Client: An arginine near the C-terminus of my target, a bacterial chemoreceptor zinc-binding domain-containing protein, sits among several of my nanobody's side chains.

Target: MNDSEKKEKINAAISAHFAWFGRIKNAIATGKSEFNPDVVKADSKCEFGQWIYSDMRGMCPNEKVFQDIRTTHAEFHKLASEALSMALSGQQAAATNEIAPSGKLTILSGKLVLLLRQL

Starting nanobody: QVQLVESGGGLVQAGASLRLSCAASGSLLSSVMAFIGWYRQAPGKQRELVAAILWSGALTNYADSVKGRFTISRDRAKNMVYLQMNSLKPEDTAVYYCNFYVVVGGEVEESWGQGTQVTVSS

The two are predicted to dock like this:
């Protein structure tokens, strides 16, 4: 994979995961979602997760960076699932806190961005 | 596009302190998902992260080599980012670059300053 292709995949991964903020916000506003929290929880099913569990390890500068990407991504899916569940179960204030500028999902997204910039 | 201007570099003795400043201006500074950071590049080495801060202030990150010695901060009212560098070592010698990295509407925008030289003599 050349540097242009790598940058494109990284940007696509960032964009796809930031889309969850909009989806959760919509679920907060409507109480409904087309997404199932149990499915969202699985970090291996998205395109970025498939990349992590295929050939990303060899592209990382060391094993620590790879494991930090993998675990941060898995925790992102866990927290996105939890925020979506809160929104769908009438816990709108709790879900809103997760996606706030200082919220847990926002911090994990930031950590993931910083890790991906090491590739 | 964000414009970035660094200042505060110079020549100092080992053990001294410096404070780098980065003045940021431009249309994307209002983005809620924006990182401002400091990178450095020593001669013959790749550019490396030194410290980064989420513009909200909720997240800071430091390279292991600078933890406990360097502190990143920002002043949102003045659109300034600072790097306080204490207990400087000769291995901290590098050109230090301010970097702005933002995600808006699924798009990544990135800007770099011109760099400021920091030289630490033994």

Consultant: That is R117, numbering each chain sequentially rather than by an antibody scheme. It meets the nanobody's Y39, N99, Y101 and E110. All structures and binding outcomes here are computed, not measured.

Client: In CDR3, Y101 rests against the target's I14, V113 and R117. Is Y101E predicted to bind better?

Consultant: No, far worse, and it cannot be placed reliably. Glutamate could pair with arginine, but probably puts a charge against the greasy I14 and V113.

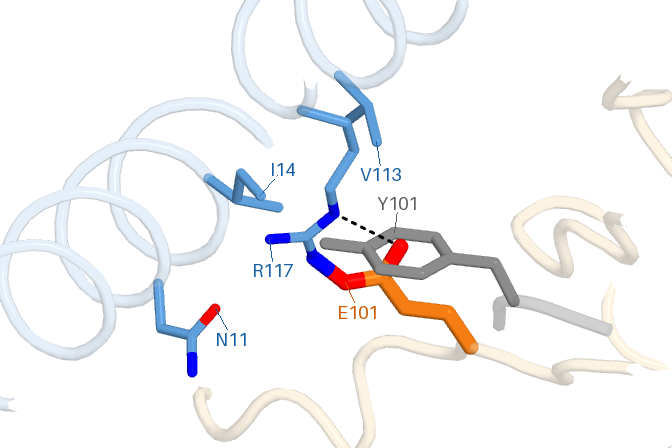
Y101E beside target I14, V113 and R117, with the old side chain gray, the new orange and target residues blue. Dashes in these pictures mark polar contacts in a single prediction; the discussion ignores those that don't recur across predictions.

Client: Is Y101Q, at the same spot, a gain-of-affinity mutation?

Consultant: No, predicted affinity drops sharply, again without a dependable pose. Glutamine is neutral, so charge alone seems not to be the problem.

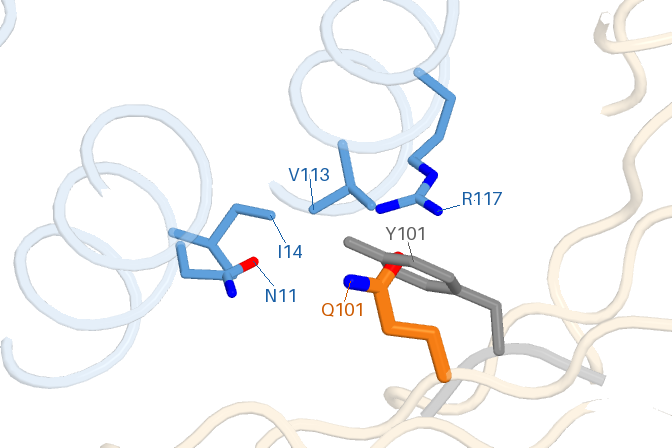
Y101Q with target N11, I14, V113 and R117.

Client: Briefly, Y101L and binding?

Consultant: Little predicted effect. Leucine only grazes the target's V113 and R117, yet a sizeable nonpolar side chain apparently suffices.

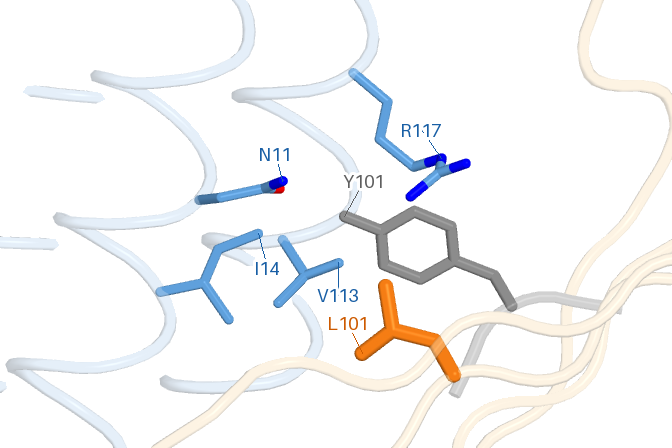
Y101L near target I14, V113 and R117.

Client: G57 in CDR2 has no lasting target contact. Does G57Y make a better binder?

Consultant: Yes, predicted better, and it becomes the working design. Tyrosine lies against the target's S102 and hydrogen-bonds to the backbone of P101 and S102, probably anchoring CDR2 to a surface glycine cannot reach.

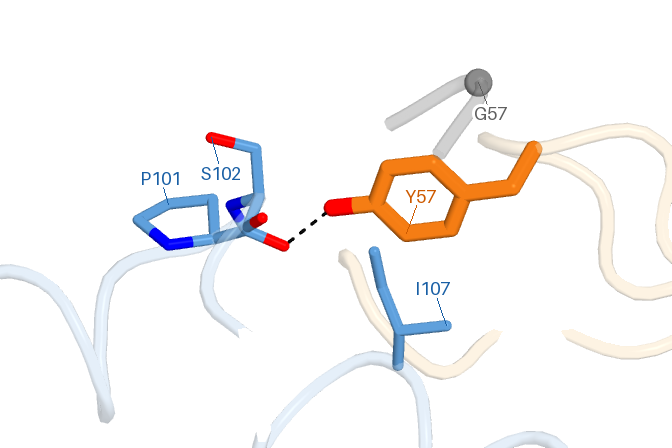
G57Y with target P101, S102 and I107.

Client: The nanobody's Y101 now also hydrogen-bonds to the target's N11. Does Y101R raise affinity?

Consultant: No, the prediction is much worse, with no trustworthy placement. Arginine likely brings positive charge beside R117 while suiting the nonpolar patch poorly.

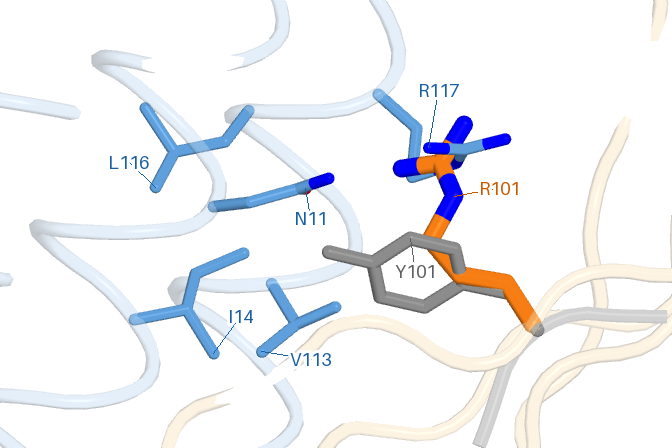
Y101R laid onto the earlier design's pose, with target N11, I14, V113, L116 and R117.

Client: And Y101S, replacing that same tyrosine?

Consultant: It badly impairs predicted binding and leaves the pose uncertain. Serine keeps a hydroxyl but is presumably too small and polar to cover I14 and V113.

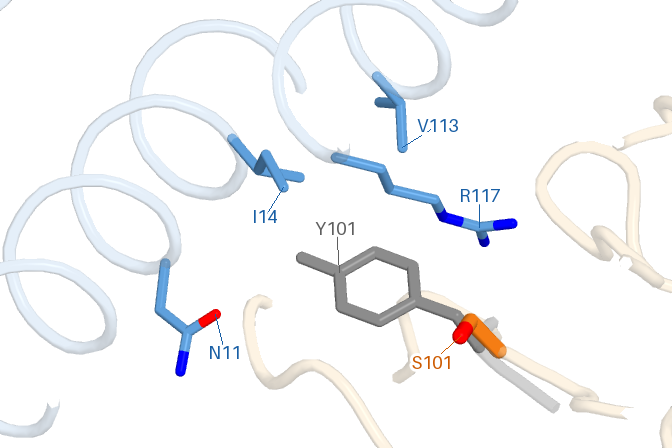
Y101S with target N11, I14, V113 and R117.

Client: F35 in CDR1 sits on the target's G110, V113 and L114. Is F35I the better binder?

Consultant: Yes, predicted better, so it is carried forward. Isoleucine touches V113, L114 and R117, while the nanobody's N61 gains contact with L114. A compact, branched side chain may let this helix sit more snugly.

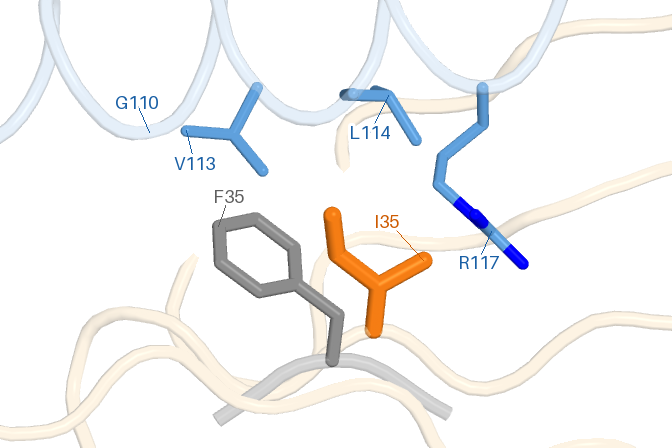
F35I with target G110, V113, L114 and R117.

Client: Y57 now contacts the target's I107 and hydrogen-bonds to the P101 backbone. Is Y57V an affinity gain?

Consultant: No, it greatly reduces predicted affinity. Valine touches S102 instead, losing both interactions. Tyrosine's reach and hydrogen bonding seem to matter more than simply having a nonpolar side chain.

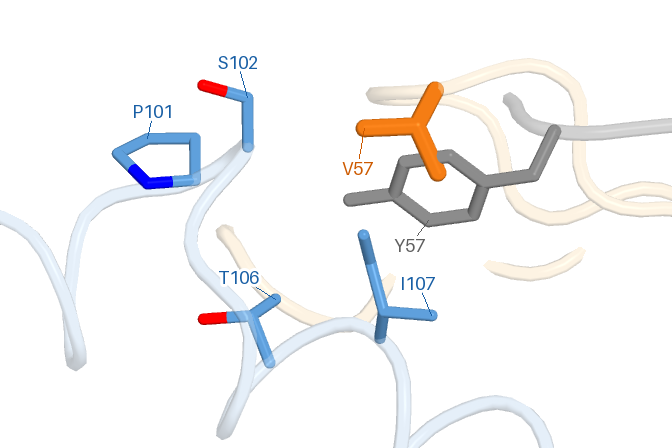
Y57V with target P101, S102, T106 and I107.

Client: L59 in CDR2 only brushes the target's K111 and L114. What does L59Q do to binding?

Consultant: It impairs it severely in the prediction. Glutamine meets I107, while the nanobody's M33, I35 and L49 lose contacts with G110, R117 and Q118, respectively. Perhaps leucine helps seat the binder despite its light touch.

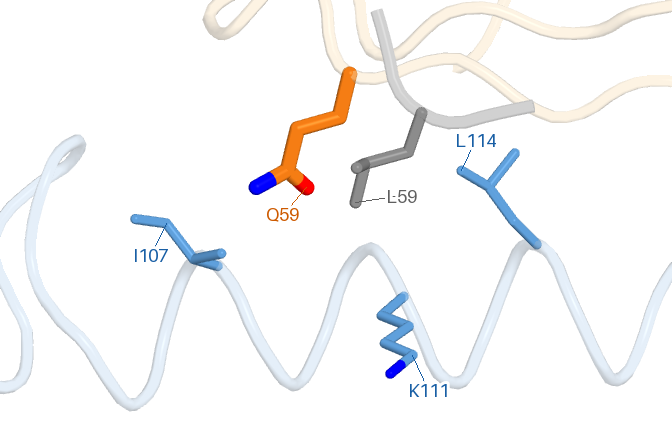
L59Q with target I107, K111 and L114.

Client: In CDR3, Y101 currently contacts the target's V113 and R117, and G106 skims I14, S15 and F18. Is Y101F+G106V better?

Consultant: Yes, predicted better, and both join the working design. Phenylalanine covers I14, V113 and R117. Valine nestles against S15, F18 and A19, its backbone hydrogen-bonding to S15. More buried nonpolar surface is a plausible reason, but neither mutation can be credited alone.

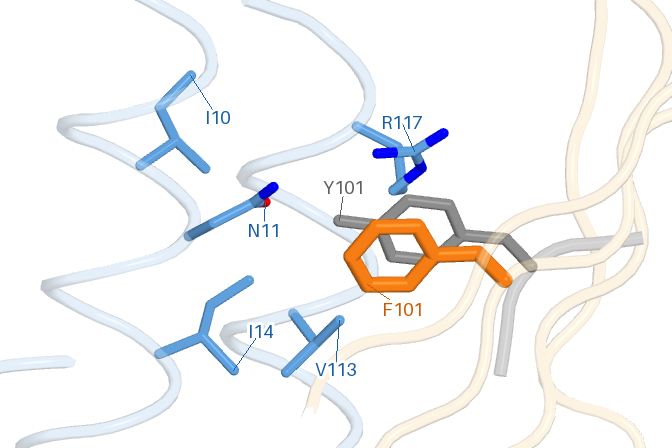
Y101F with target I10, N11, I14, V113 and R117.

Client: I35 touches the target's V113, L114 and R117, and V103 in CDR3 touches I14 and F18. Does I35M+V103F improve affinity?

Consultant: No, predicted affinity falls steeply, and no reliable pose emerges. Longer or bulkier side chains may crowd the interface, though either mutation could be responsible.

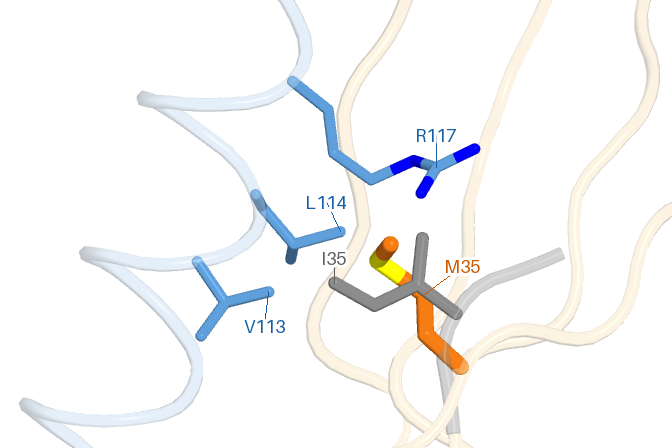
I35M with target V113, L114 and R117.

Client: F101 spans the target's I14, V113 and R117. Briefly, F101L?

Consultant: Predicted binding is about the same, and phenylalanine stays. Leucine keeps contact only with R117, again suggesting that nonpolar bulk matters more here than a ring.

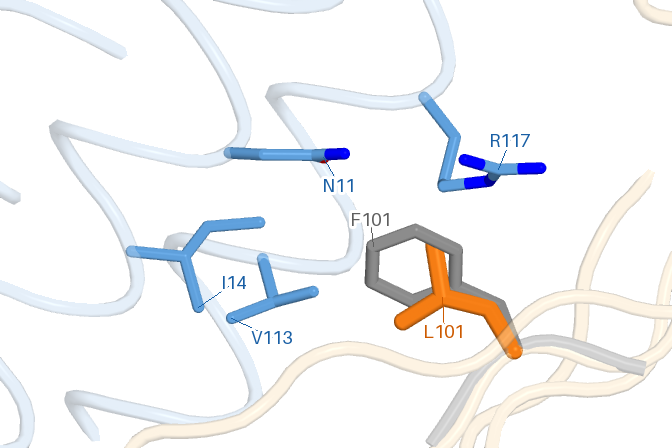
F101L with target N11, I14, V113 and R117.

Client: In CDR1, M33 lies on the target's F18, T106 and G110, and I35 on V113, L114 and R117. Is M33N+I35Y the better binder?

Consultant: No, predicted far worse, with its placement unresolved. Asparagine may forfeit nonpolar contact, or tyrosine may fit poorly against the helix; the pair doesn't reveal which.

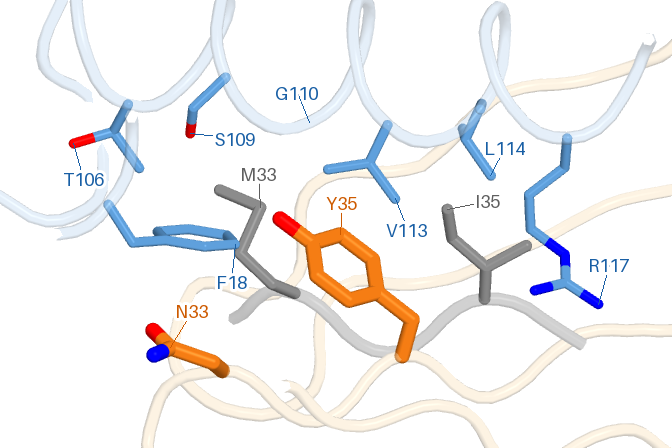
M33N+I35Y with target F18, T106, G110, V113, L114 and R117.

Client: T60 in CDR2 just grazes the target's L114. Is T60M an affinity gain?

Consultant: No, predicted affinity is essentially unchanged, so threonine stays. Methionine makes the same glancing contact, its extra length apparently unused.

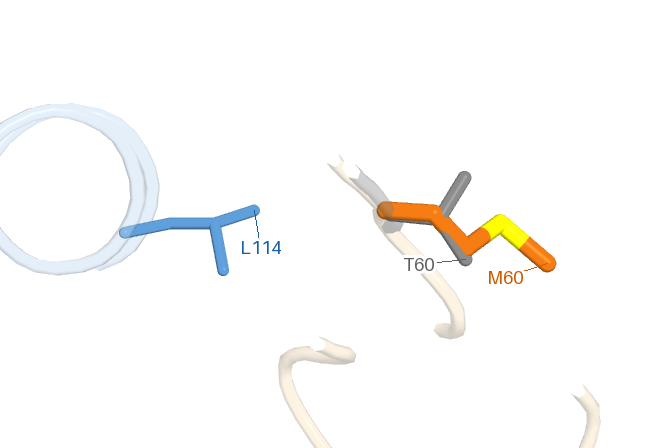
T60M beside target L114.

Client: A58 in CDR2 has no persistent target contact, while V108 in CDR3 touches the target's N11 and I14. How does A58G+V108I affect binding?

Consultant: Hardly at all in the prediction, and neither is kept. Glycine stays clear of the target, and isoleucine meets the same residues as valine, so the pair seems to add little.

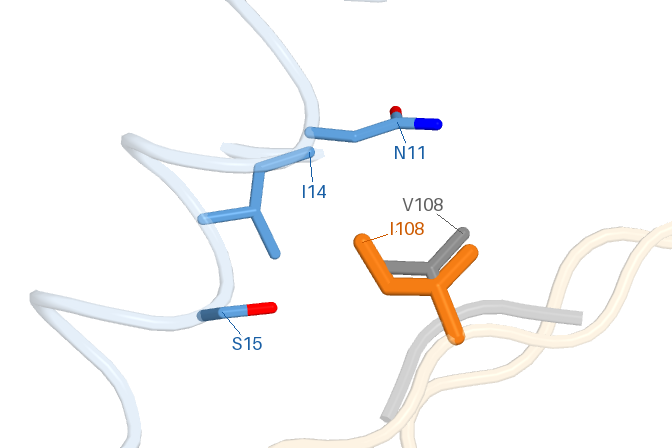
V108I with target N11, I14 and S15.

Client: W55 in CDR2 makes no stable target contact. Is W55M the better binder?

Consultant: Yes, predicted better, and it is kept. Methionine makes no stable contact either, so the contacts don't explain the gain.

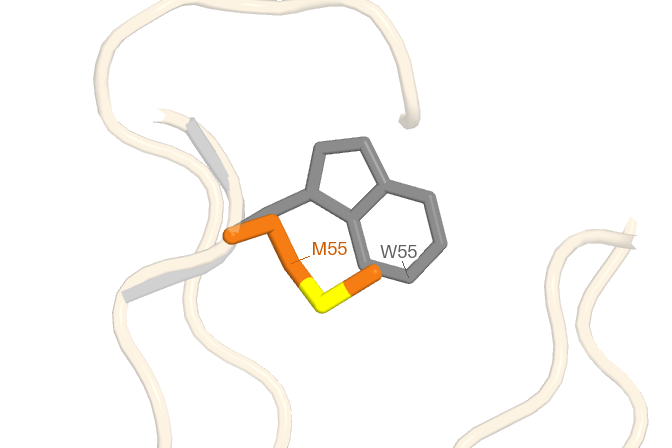
W55M, with no target residue close enough to be drawn.

Client: Which design comes out on top?

Consultant: The one with F35I+W55M+G57Y+Y101F+G106V. It is predicted to bind far better than the start, and its modelled interface is confident.

Its sequence: QVQLVESGGGLVQAGASLRLSCAASGSLLSSVMAIIGWYRQAPGKQRELVAAILMSYALTNYADSVKGRFTISRDRAKNMVYLQMNSLKPEDTAVYYCNFFVVVGVEVEESWGQGTQVTVSS

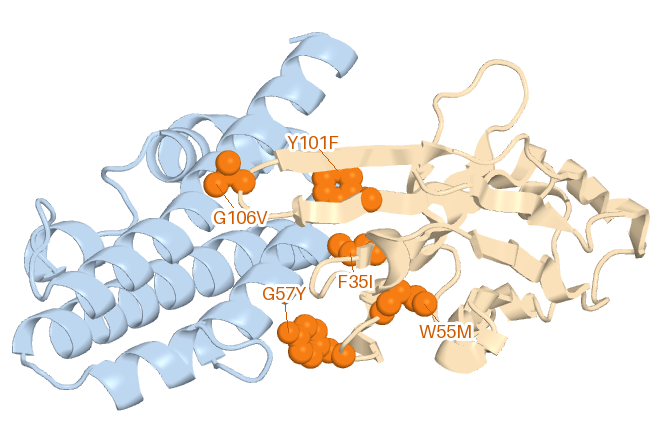
The final complex, target pale blue and binder pale orange, with side chains that differ from the start as orange spheres.

Client: What does this target want from a binder?

Consultant: The predictions favor nonpolar cover for its helices, with polar partners around R117. Binder position 101 needs a sizeable nonpolar side chain, such as phenylalanine, tyrosine or leucine, facing the target's I14, V113 and R117. Position 35 prefers isoleucine to phenylalanine against V113 and L114, and position 57 favors tyrosine, reaching I107 and the P101 backbone.

In the best model, the binder's M33, V103 and V106 surround the target's F18. Its Y39 and N99 hydrogen-bond to R117 and E110 forms a salt bridge with it, although no mutant tests those three.

The predictions argue against charged or small, polar residues at binder position 101, glutamine at 101 or 59, and valine at 57. Avoid I35M+V103F and M33N+I35Y as pairs, too, while their individual effects remain unknown.